Scientist: The target is heat shock protein 15 from Pseudomonadota: MDEQRLDKWLWCTRFLKTRSLAHDTIKAGRVSVNGVTAKPAKTVSVGDEIVINQPPYQFIVQVLGIAAQRVSAPLARTLYAETAASLEARESLAETLRLGHSHEDRTAGKLSKRDRRAREAMKRDSWRESP

The starting binder is a nanobody: QVQLVESGGRLVQTGGSLRLSCAASGDTSRIFSMGWFRQAPGKEREFVAAIRVIDGDTYYADSVAGRFTISRDNAKNTVALQMNSLKPEDTAIYYCAALLPLSSTDLREYWGQGTQVTVSS

Here is the predicted structure of the unmutated complex.
């Protein structure tokens, strides 16, 4: 079965800018694989679940592919799928932080379907480096 | 070996529409994802759109969201880019790219030669 070092995978998929930063992030205990906090030597395979903690946000993704080298950021997004629960939690937190500032004394702000979709796209791009 | 061939690039007027196509040939049964990038003179290559094969999930650059649509014909191993409401800023060479394995496991990024799109004022 194909495996790749976790630090390389995080770098190839552009979750982290450099392999050294990926290594340090794992060493700091911010990354888990299948429910177990990863050590720097950890490898991952297709089907593994990875939790990446980048406060205040947490990303929960399933590995769908392993690239031999760092790929362009937009194609890198195709190598994993964020869980629906993870995406919903991140969107809810981001909205709470925005609305808490802007709408304290009013009916809870209701985003239009278009606004919600635009926010989803922006958040997906903003937590990963652009090309 | 895989070859990606873009087609459909041409001159169009502002506000017009154009459909680009990318045909993959060779050992294509294992294409993982495909996408479109573009490069205007004097600028770096930038992302336009991508699609993942297994679930059809799509991704777009903010600059084209709502105007461009990527789609894939699984039977023909082709991906298309429908471009509507074209602007002069969309003028570029458009490149098709794909992720697929060279060997049994590791995905690699492959590129086409590009097709020119020119949007006149």
């Amino acid at each position: 079965m194909d495996e790749q070092r976790l630090d390389k995978w995080l770098w190839c998929t552009r979750f982290l800018k450099t392999r050294s930063l990926a290594h340090d992030t794992i060493k700091a205990g911010r990354v888990s694989v299948n429910g177990v906090t990863a050590k720097p030597a950890k490898t991952v395979s297709v089907g593994d679940e990875i939790v990446i903690n980048q406060p205040p946000y947490q990303f929960i993704v399933q590995v769908l592919g392993i690239a031999a080298q760092r790929v362009s950021a937009p194609l890198a997004r195709t190598l994993y799928a964020e869980t629906a629960a993870s995406l919903e939690a991140r969107e809810s937190l981001a909205e709470t932080l925005r609305l808490g500032h802007s709408h304290e004394d009013r009916t809870a702000g209701k985003l239009s379907k278009r606004d919600r979709r635009a926010r989803e796209a922006m958040k997906r791009d903003s937590w990963r480096e652009s090309p | 070996q895989v070859q990606l061939v873009e087609s459909g690039g041409r001159l169009v007027q502002t506000g017009g529409s154009l459909r680009l196509s990318c045909a993959a040939s060779g050992d294509t049964s294992r294409i993982f994802s495909m996408g479109w990038f573009r490069q205007a003179p004097g600028k770096e290559r930038e992302f336009v759109a991508a699609i993942r094969v297994i679930d059809g999930d799509t991704y777009y650059a903010d600059s084209v969201a709502g105007r461009f649509t990527i789609s894939r014909d699984n039977a023909k191993n082709t991906v298309a880019l429908q471009m509507n409401s074209l602007k002069p800023e969309d003028t570029a060479i458009y490149y098709c790219a794909a992720l697929l394995p060279l060997s049994s496991t590791d995905l690699r990024e492959y590129w086409g030669q590009g097709t020119q799109v020119t949007v006149s004022s």

How does it sit on the target?

Colleague: All the structures and binding effects here are computed predictions, with none measured in a laboratory. Numbering runs sequentially along each chain, without an antibody scheme.

In the binder's CDR3, Leu107 forms backbone-to-backbone hydrogen bonds with target Ile66 and Ala68, Glu109 hydrogen-bonds to target Ser72, and Leu99 rests against target Val71, Leu75 and Leu79. Those two leucines belong to a target helix that also meets the binder's Phe32 and Ser33 in CDR1, Arg52 and Tyr59 in CDR2, and Phe37 and Phe47 in the framework.

Scientist: Binder Ala50, in CDR2, just grazes target Leu75. What is the net effect of A50G on binding?

Colleague: A predicted net loss, and the mutant has no reliable pose. Glycine removes a methyl group and loosens the backbone, either of which might unsettle this face. The starting sequence remains the working design.

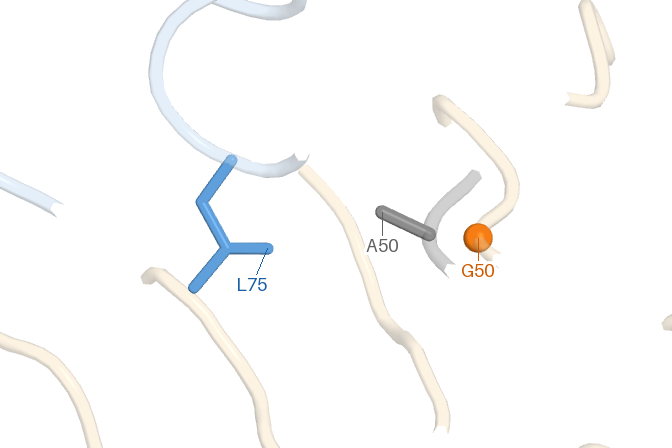
The A50G edit beside target Leu75, with the old side chain gray, the new one orange and the target blue. Here and below, any dashes link polar atoms that lie close in one sampled model; a bond that most other predictions lack is treated as absent in the text.

Scientist: In CDR3, binder Ala98 has no steady target contact, and Ser104 brushes target Asp2. Is the mutant with A98G and S104L worse at binding than the working design?

Colleague: No, it is predicted to be far better, and both edits are kept. Binder Gly98 grazes target Leu75, while Leu104 makes no lasting contact. Binder Phe37 loses its packing on target Ser72 and Leu75, and binder Thr105 its hydrogen bond to target Asp2. These contacts don't explain the gain, and neither edit can be credited alone.

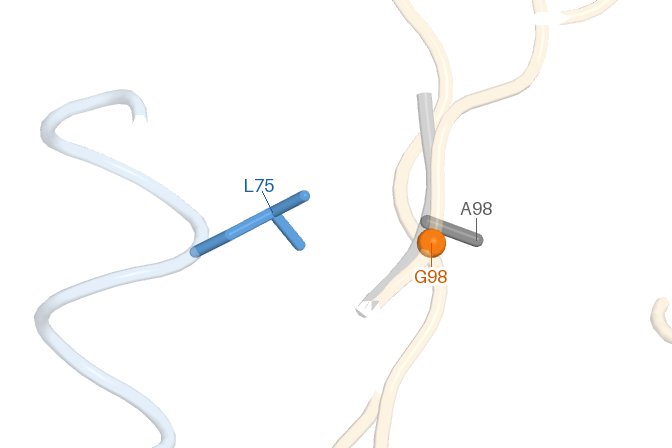
The A98G edit with target Leu75.

Scientist: Binder Tyr59 lies against target Arg77. Binder Glu109 touches target Val71, Ser72 and Leu75, hydrogen-bonding to the serine's side chain and backbone. Describe the change in predicted affinity from Y59D with E109T.

Colleague: Predicted affinity falls sharply, with no dependable pose. Aspartate lacks the ring that lay along the arginine, and threonine may be too short to reach the serine. Either could be responsible.

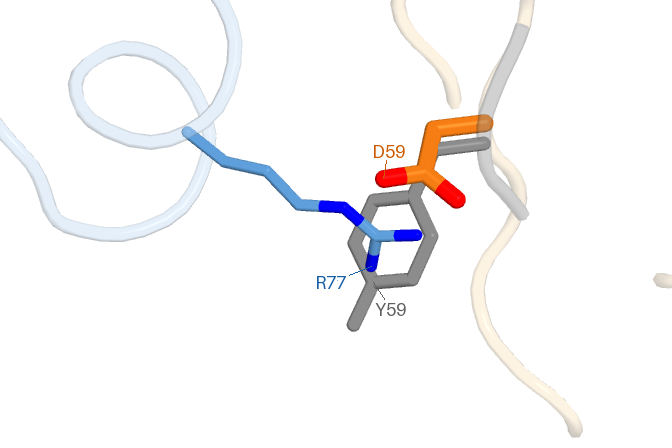
Y59D laid onto the earlier pose, with target Arg77.

Scientist: In CDR3, binder Ala97 lightly touches target Leu75, and binder Arg108 skims target Ala68. What is the net effect of A97W with R108I?

Colleague: A large predicted loss in binding, and the mutant cannot be placed with confidence. Tryptophan may be too bulky beside the target helix, though losing the arginine could also matter.

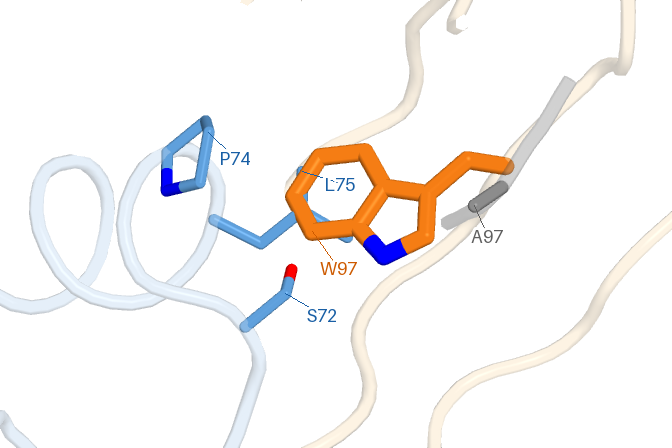
A97W laid onto the earlier pose, with target Ser72, Pro74 and Leu75.

Scientist: Binder Leu104 has no steady partner on the target. Does the L104R mutant bind worse?

Colleague: No, it is predicted to bind better, and becomes the working design. Arginine makes no steady contact either, so the cause is unclear. It may simply suit an exposed loop position better than a hydrophobic leucine does.

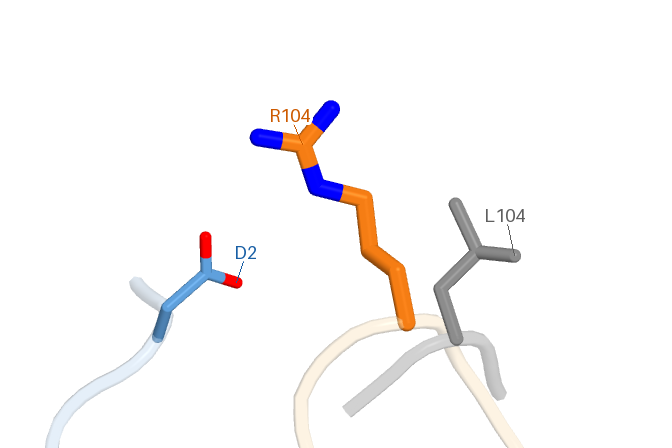
The L104R edit with target Asp2.

Scientist: Binder Gly98 grazes target Leu75, and binder Arg108 brushes target Ala68 and Gln69. How does predicted affinity change with G98R and R108G?

Colleague: It drops steeply, and no clear pose emerges. Arginine may not fit where glycine sat, or the new glycine may slacken the loop between binder Leu107 and Glu109.

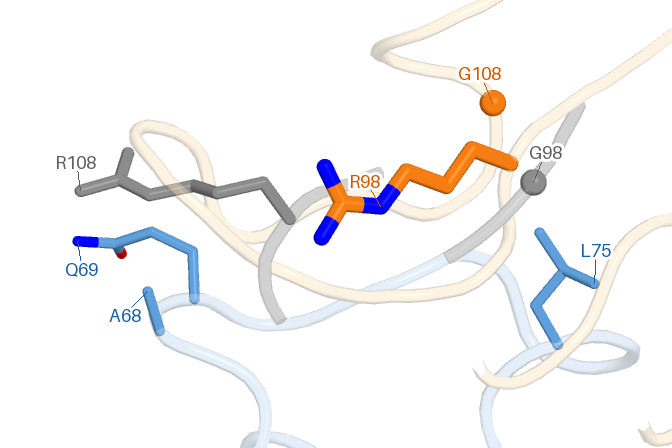
R108G and G98R laid onto the earlier pose, with target Ala68, Gln69 and Leu75.

Scientist: Back to binder Ala97, at the edge of target Leu75. What is the net effect of A97E?

Colleague: A net loss in predicted binding. The glutamate hydrogen-bonds to target Ser72 and packs against target Leu75, and binder Leu107 gains contact with target Gly65 and Ala67. But binder Glu109 loses its packing and side-chain bond with that serine, and binder Arg52 loses a bond it had to the backbone of target Thr78. The two glutamates probably compete, so the new bond displaces an existing one.

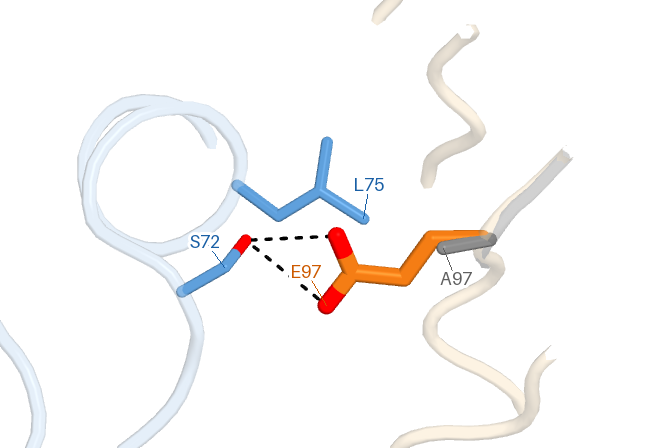
A97E with target Ser72 and Leu75, the old binder laid onto the new pose.

Scientist: Binder Phe32 covers target Leu64, Gly65, Thr78 and Leu79. Is the F32A mutant a worse binder?

Colleague: Yes, it is predicted to be far worse. Alanine keeps none of those contacts, and binder Arg52 trades its backbone partner from target Thr78 to Arg77. The likely cost is leaving a largely hydrophobic patch uncovered.

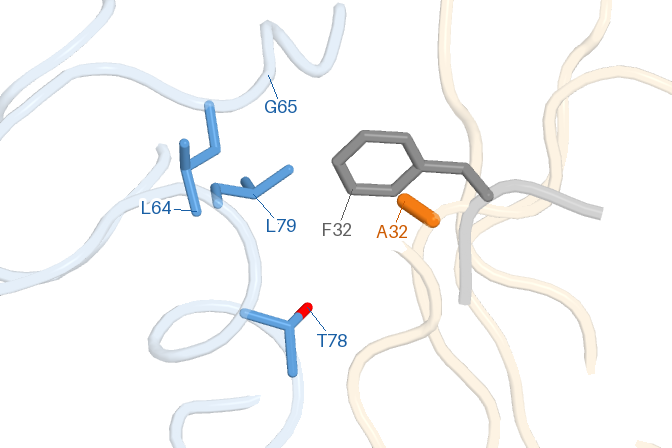
The F32A edit with target Leu64, Gly65, Thr78 and Leu79.

Scientist: Binder Leu107 packs against target Ile66 and pairs with the backbone there and at Ala68. Binder Glu109 holds target Ser72, beside Val71 and Leu75. Describe the change in affinity from L107M with E109L.

Colleague: Predicted affinity falls a long way, leaving no trustworthy pose. A leucine side chain cannot make glutamate's hydrogen bonds, and methionine may fit the target loop less well, but the effects aren't separated here.

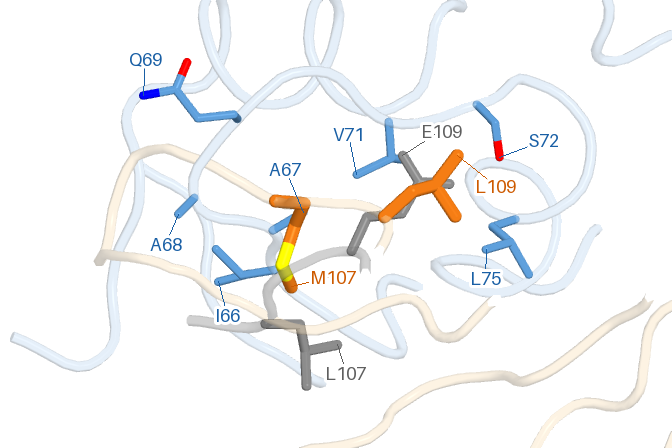
L107M and E109L laid onto the earlier pose, with target Ile66, Ala68, Val71, Ser72 and Leu75.

Scientist: Binder Phe32 sits on its patch around target Leu64 and Leu79, while binder Arg104 has no steady contact. What is the net effect of F32L with R104D?

Colleague: Essentially none is predicted, so the working design stays. Binder Leu32 retains only target Leu79, binder Ile54 picks up target Leu64, and binder Arg52 loses its bond to the target Thr78 backbone. Leucine and isoleucine may share the ring's job, although the two edits could also offset each other.

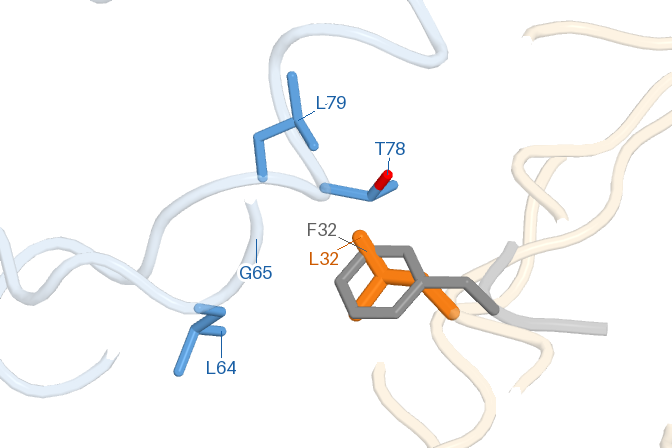
The F32L edit with target Leu64, Gly65, Thr78 and Leu79.

Scientist: Binder Leu99 meets target Val71, Leu75 and Leu79, and binder Leu107 pairs with target Ile66 and Ala68. Is the mutant with L99M and L107M worse at binding?

Colleague: Yes, it is modelled as worse. Binder Met99 loses target Leu79, and binder Met107 keeps only the backbone bond to target Ala68. Flexible, unbranched methionine probably fills these sites less snugly, though either edit could dominate.

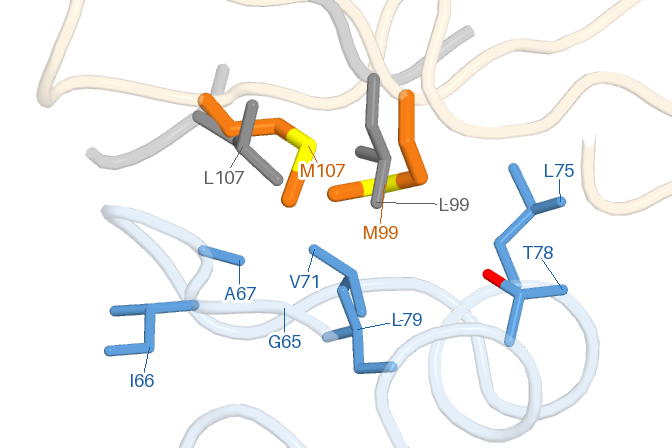
L107M and L99M with target Ile66, Val71, Leu75 and Leu79.

Scientist: Binder Ser33 touches and hydrogen-bonds to target Thr78, while binder Thr105 skims target Met1, Asp2 and Ile66. What happens to predicted affinity with S33Y and T105D?

Colleague: It falls heavily, and the pose is uncertain. Tyrosine may crowd the helix where a small serine fitted, and aspartate may be repelled by target Asp2.

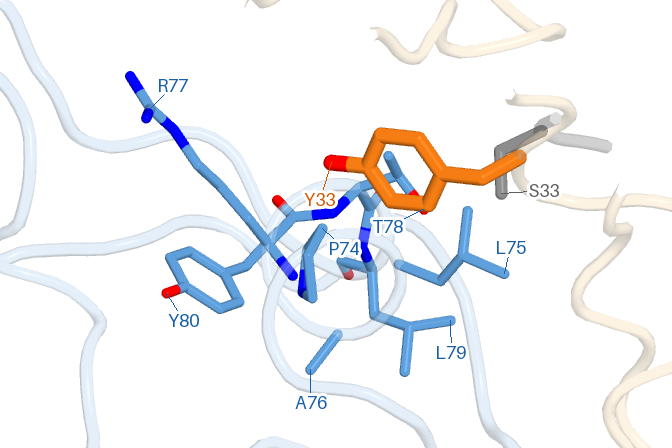
S33Y laid onto the earlier pose, with target Pro74 through Tyr80.

Scientist: Binder Leu99 nestles among target Val71, Leu75 and Leu79. What is the net effect of L99W alone?

Colleague: A large net loss in computed binding, without a convincing pose. Tryptophan is hydrophobic too, so the likely trouble is its size and rigid shape.

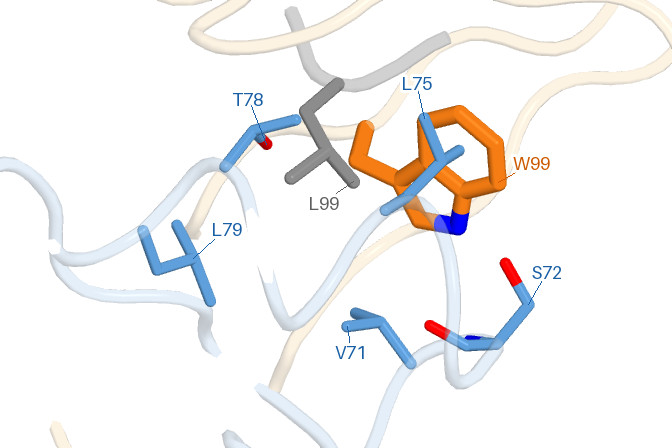
L99W laid onto the earlier pose, with target Val71, Leu75 and Leu79.

Scientist: Binder Leu107 leans on target Ile66 and bonds to the backbone of that residue and Ala68. Does L107N make binding worse?

Colleague: Yes, much worse in the prediction. The pose shifts and the backbone pairing disappears, leaving asparagine just brushing target Gln69, while binder Tyr59 gains contact with target Thr78. Asparagine has the same backbone atoms, which suggests that leucine's hydrophobic packing holds them in place.

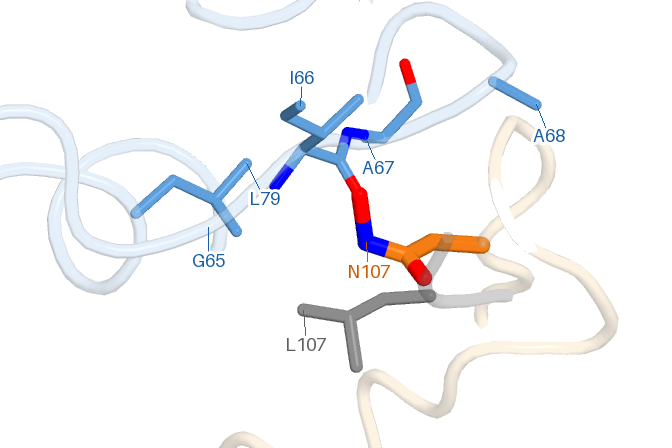
The L107N edit with target Gly65, Ile66, Ala67, Ala68 and Leu79.

Scientist: Starting from that same leucine and its contacts, describe the change in affinity from L107F.

Colleague: Predicted affinity falls, though less severely. Phenylalanine keeps the backbone bonds to target Ile66 and Ala68 but loses the packing on Ile66, and binder Arg52 loses its bond to the target Thr78 backbone. A hydrophobic ring seems able to support the pairing without matching leucine's fit.

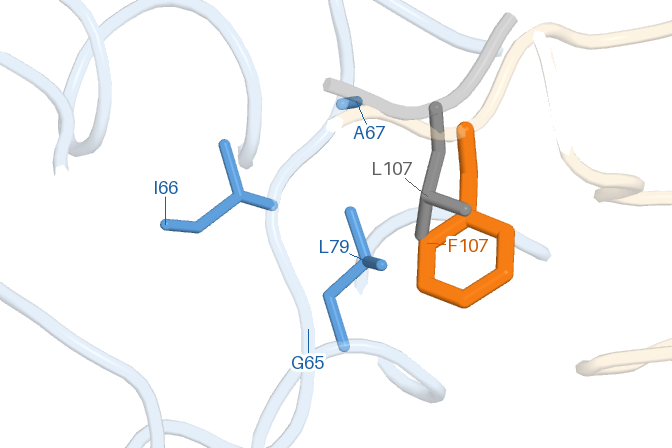
The L107F edit with target Gly65, Ile66, Ala67 and Leu79.

Scientist: Binder Tyr59 rests on target Arg77, and binder Glu109 bonds to target Ser72. What is the net effect of Y59I with E109I?

Colleague: A large expected loss in binding, with no settled pose. Isoleucine offers neither a flat ring nor side-chain hydrogen bonds, and either absence might account for it.

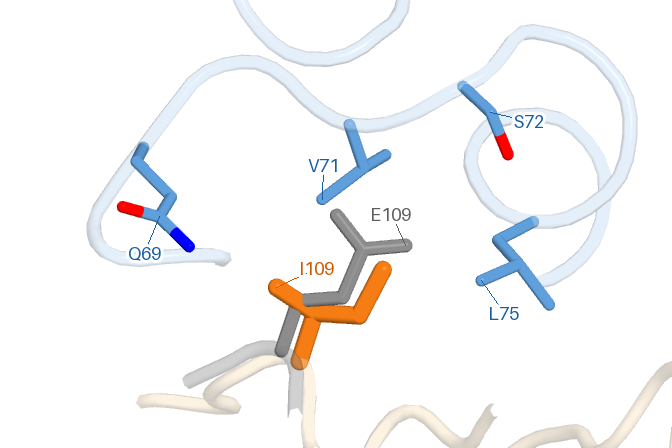
The E109I edit with target Gln69, Val71, Ser72 and Leu75.

Scientist: Binder Ala97 grazes target Leu75, which binder Glu109 also touches while holding target Ser72. Is the mutant with A97V and E109Q worse at binding?

Colleague: Yes, it is predicted to be worse. Valine packs against target Leu75, and glutamine keeps the hydrogen bonds to target Ser72 and contact with Val71 and Leu75. Packing on the serine goes, as does binder Arg52's bond to the target Thr78 backbone. Added bulk or lost charge might be responsible, but the contacts don't settle it.

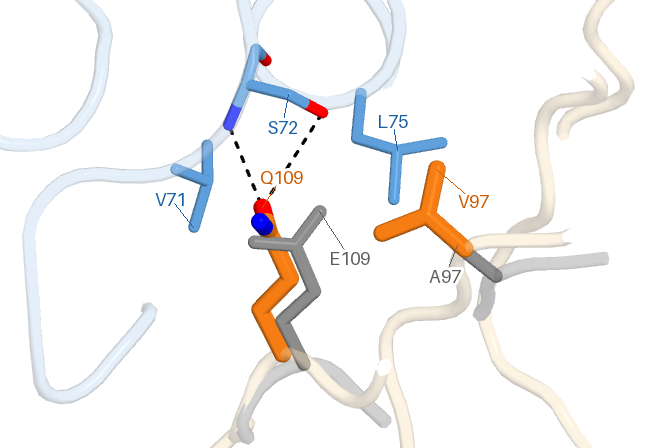
E109Q and A97V with target Val71, Ser72 and Leu75.

Scientist: Neither binder Asp57 in CDR2 nor Pro101 in CDR3 steadily touches the target. Describe the change in affinity from D57K with P101G.

Colleague: Predicted affinity rises, and both edits join the working design. Neither new residue makes a steady contact, but binder Arg104 now packs against target Val46, hydrogen-bonds to the target Leu64 backbone and pairs backbone to backbone with target Ile66. Replacing a rigid proline may let CDR3 settle closer, though the charge reversal could contribute too.

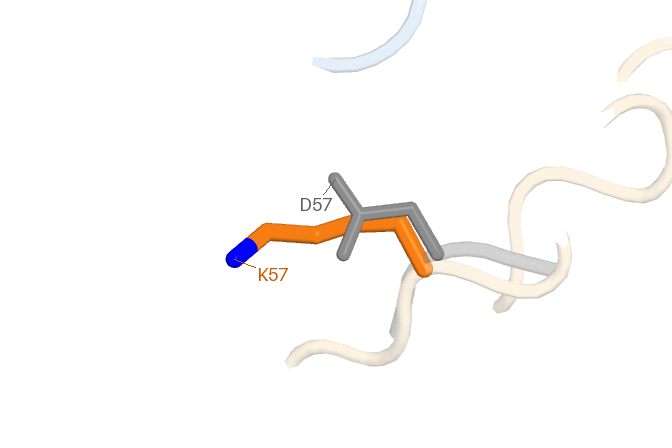
The D57K edit, with no target residue close enough to be drawn.

Scientist: Which design is best overall?

Colleague: The one carrying A98G, S104R, D57K and P101G, which has a confidently modelled interface and is predicted to bind far better than the start. Its sequence is: QVQLVESGGRLVQTGGSLRLSCAASGDTSRIFSMGWFRQAPGKEREFVAAIRVIDGKTYYADSVAGRFTISRDNAKNTVALQMNSLKPEDTAIYYCAGLLGLSRTDLREYWGQGTQVTVSS

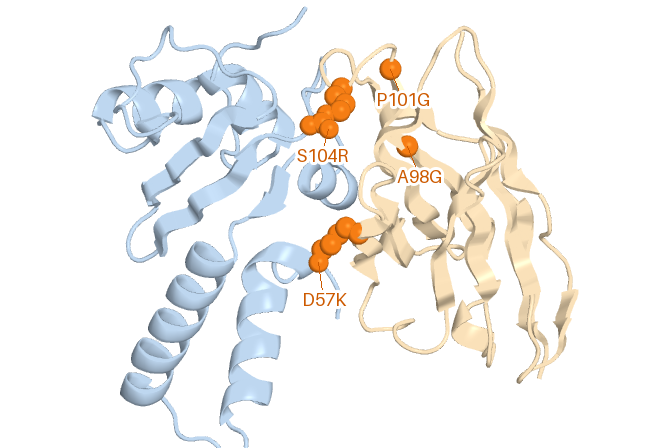
The whole final complex, with the target pale blue, the binder pale orange and the side chains that differ from the start as orange spheres.

Scientist: So what does this target want from a binder?

Colleague: The predictions favor well-fitted hydrophobic side chains at three binder positions. Leu99 sits against target Val71, Leu75 and Leu79, Leu107 supports backbone pairing with target Ile66 and Ala68, and Phe32 covers the patch around target Leu64 and Leu79, where leucine may also serve.

Around these, they favor keeping binder Glu109 for target Ser72, a small binder Ser33 for target Thr78, and binder Tyr59 for target Arg77, although those positions changed only in paired edits. Binder Phe37 and Phe47 on target Pro74, and binder Arg52 on the backbone of target Thr78 and Tyr80, also carry the interface but have no tested alternatives.

The predicted gains come from positions that initially have little direct contact: arginine at binder 104 and, within paired edits, glycine at 98 and 101 and lysine at 57. The predictions argue against enlarging binder Ala97, stripping the side chain from Phe32 or Ala50, putting tryptophan at 99, or making 107 polar or aromatic.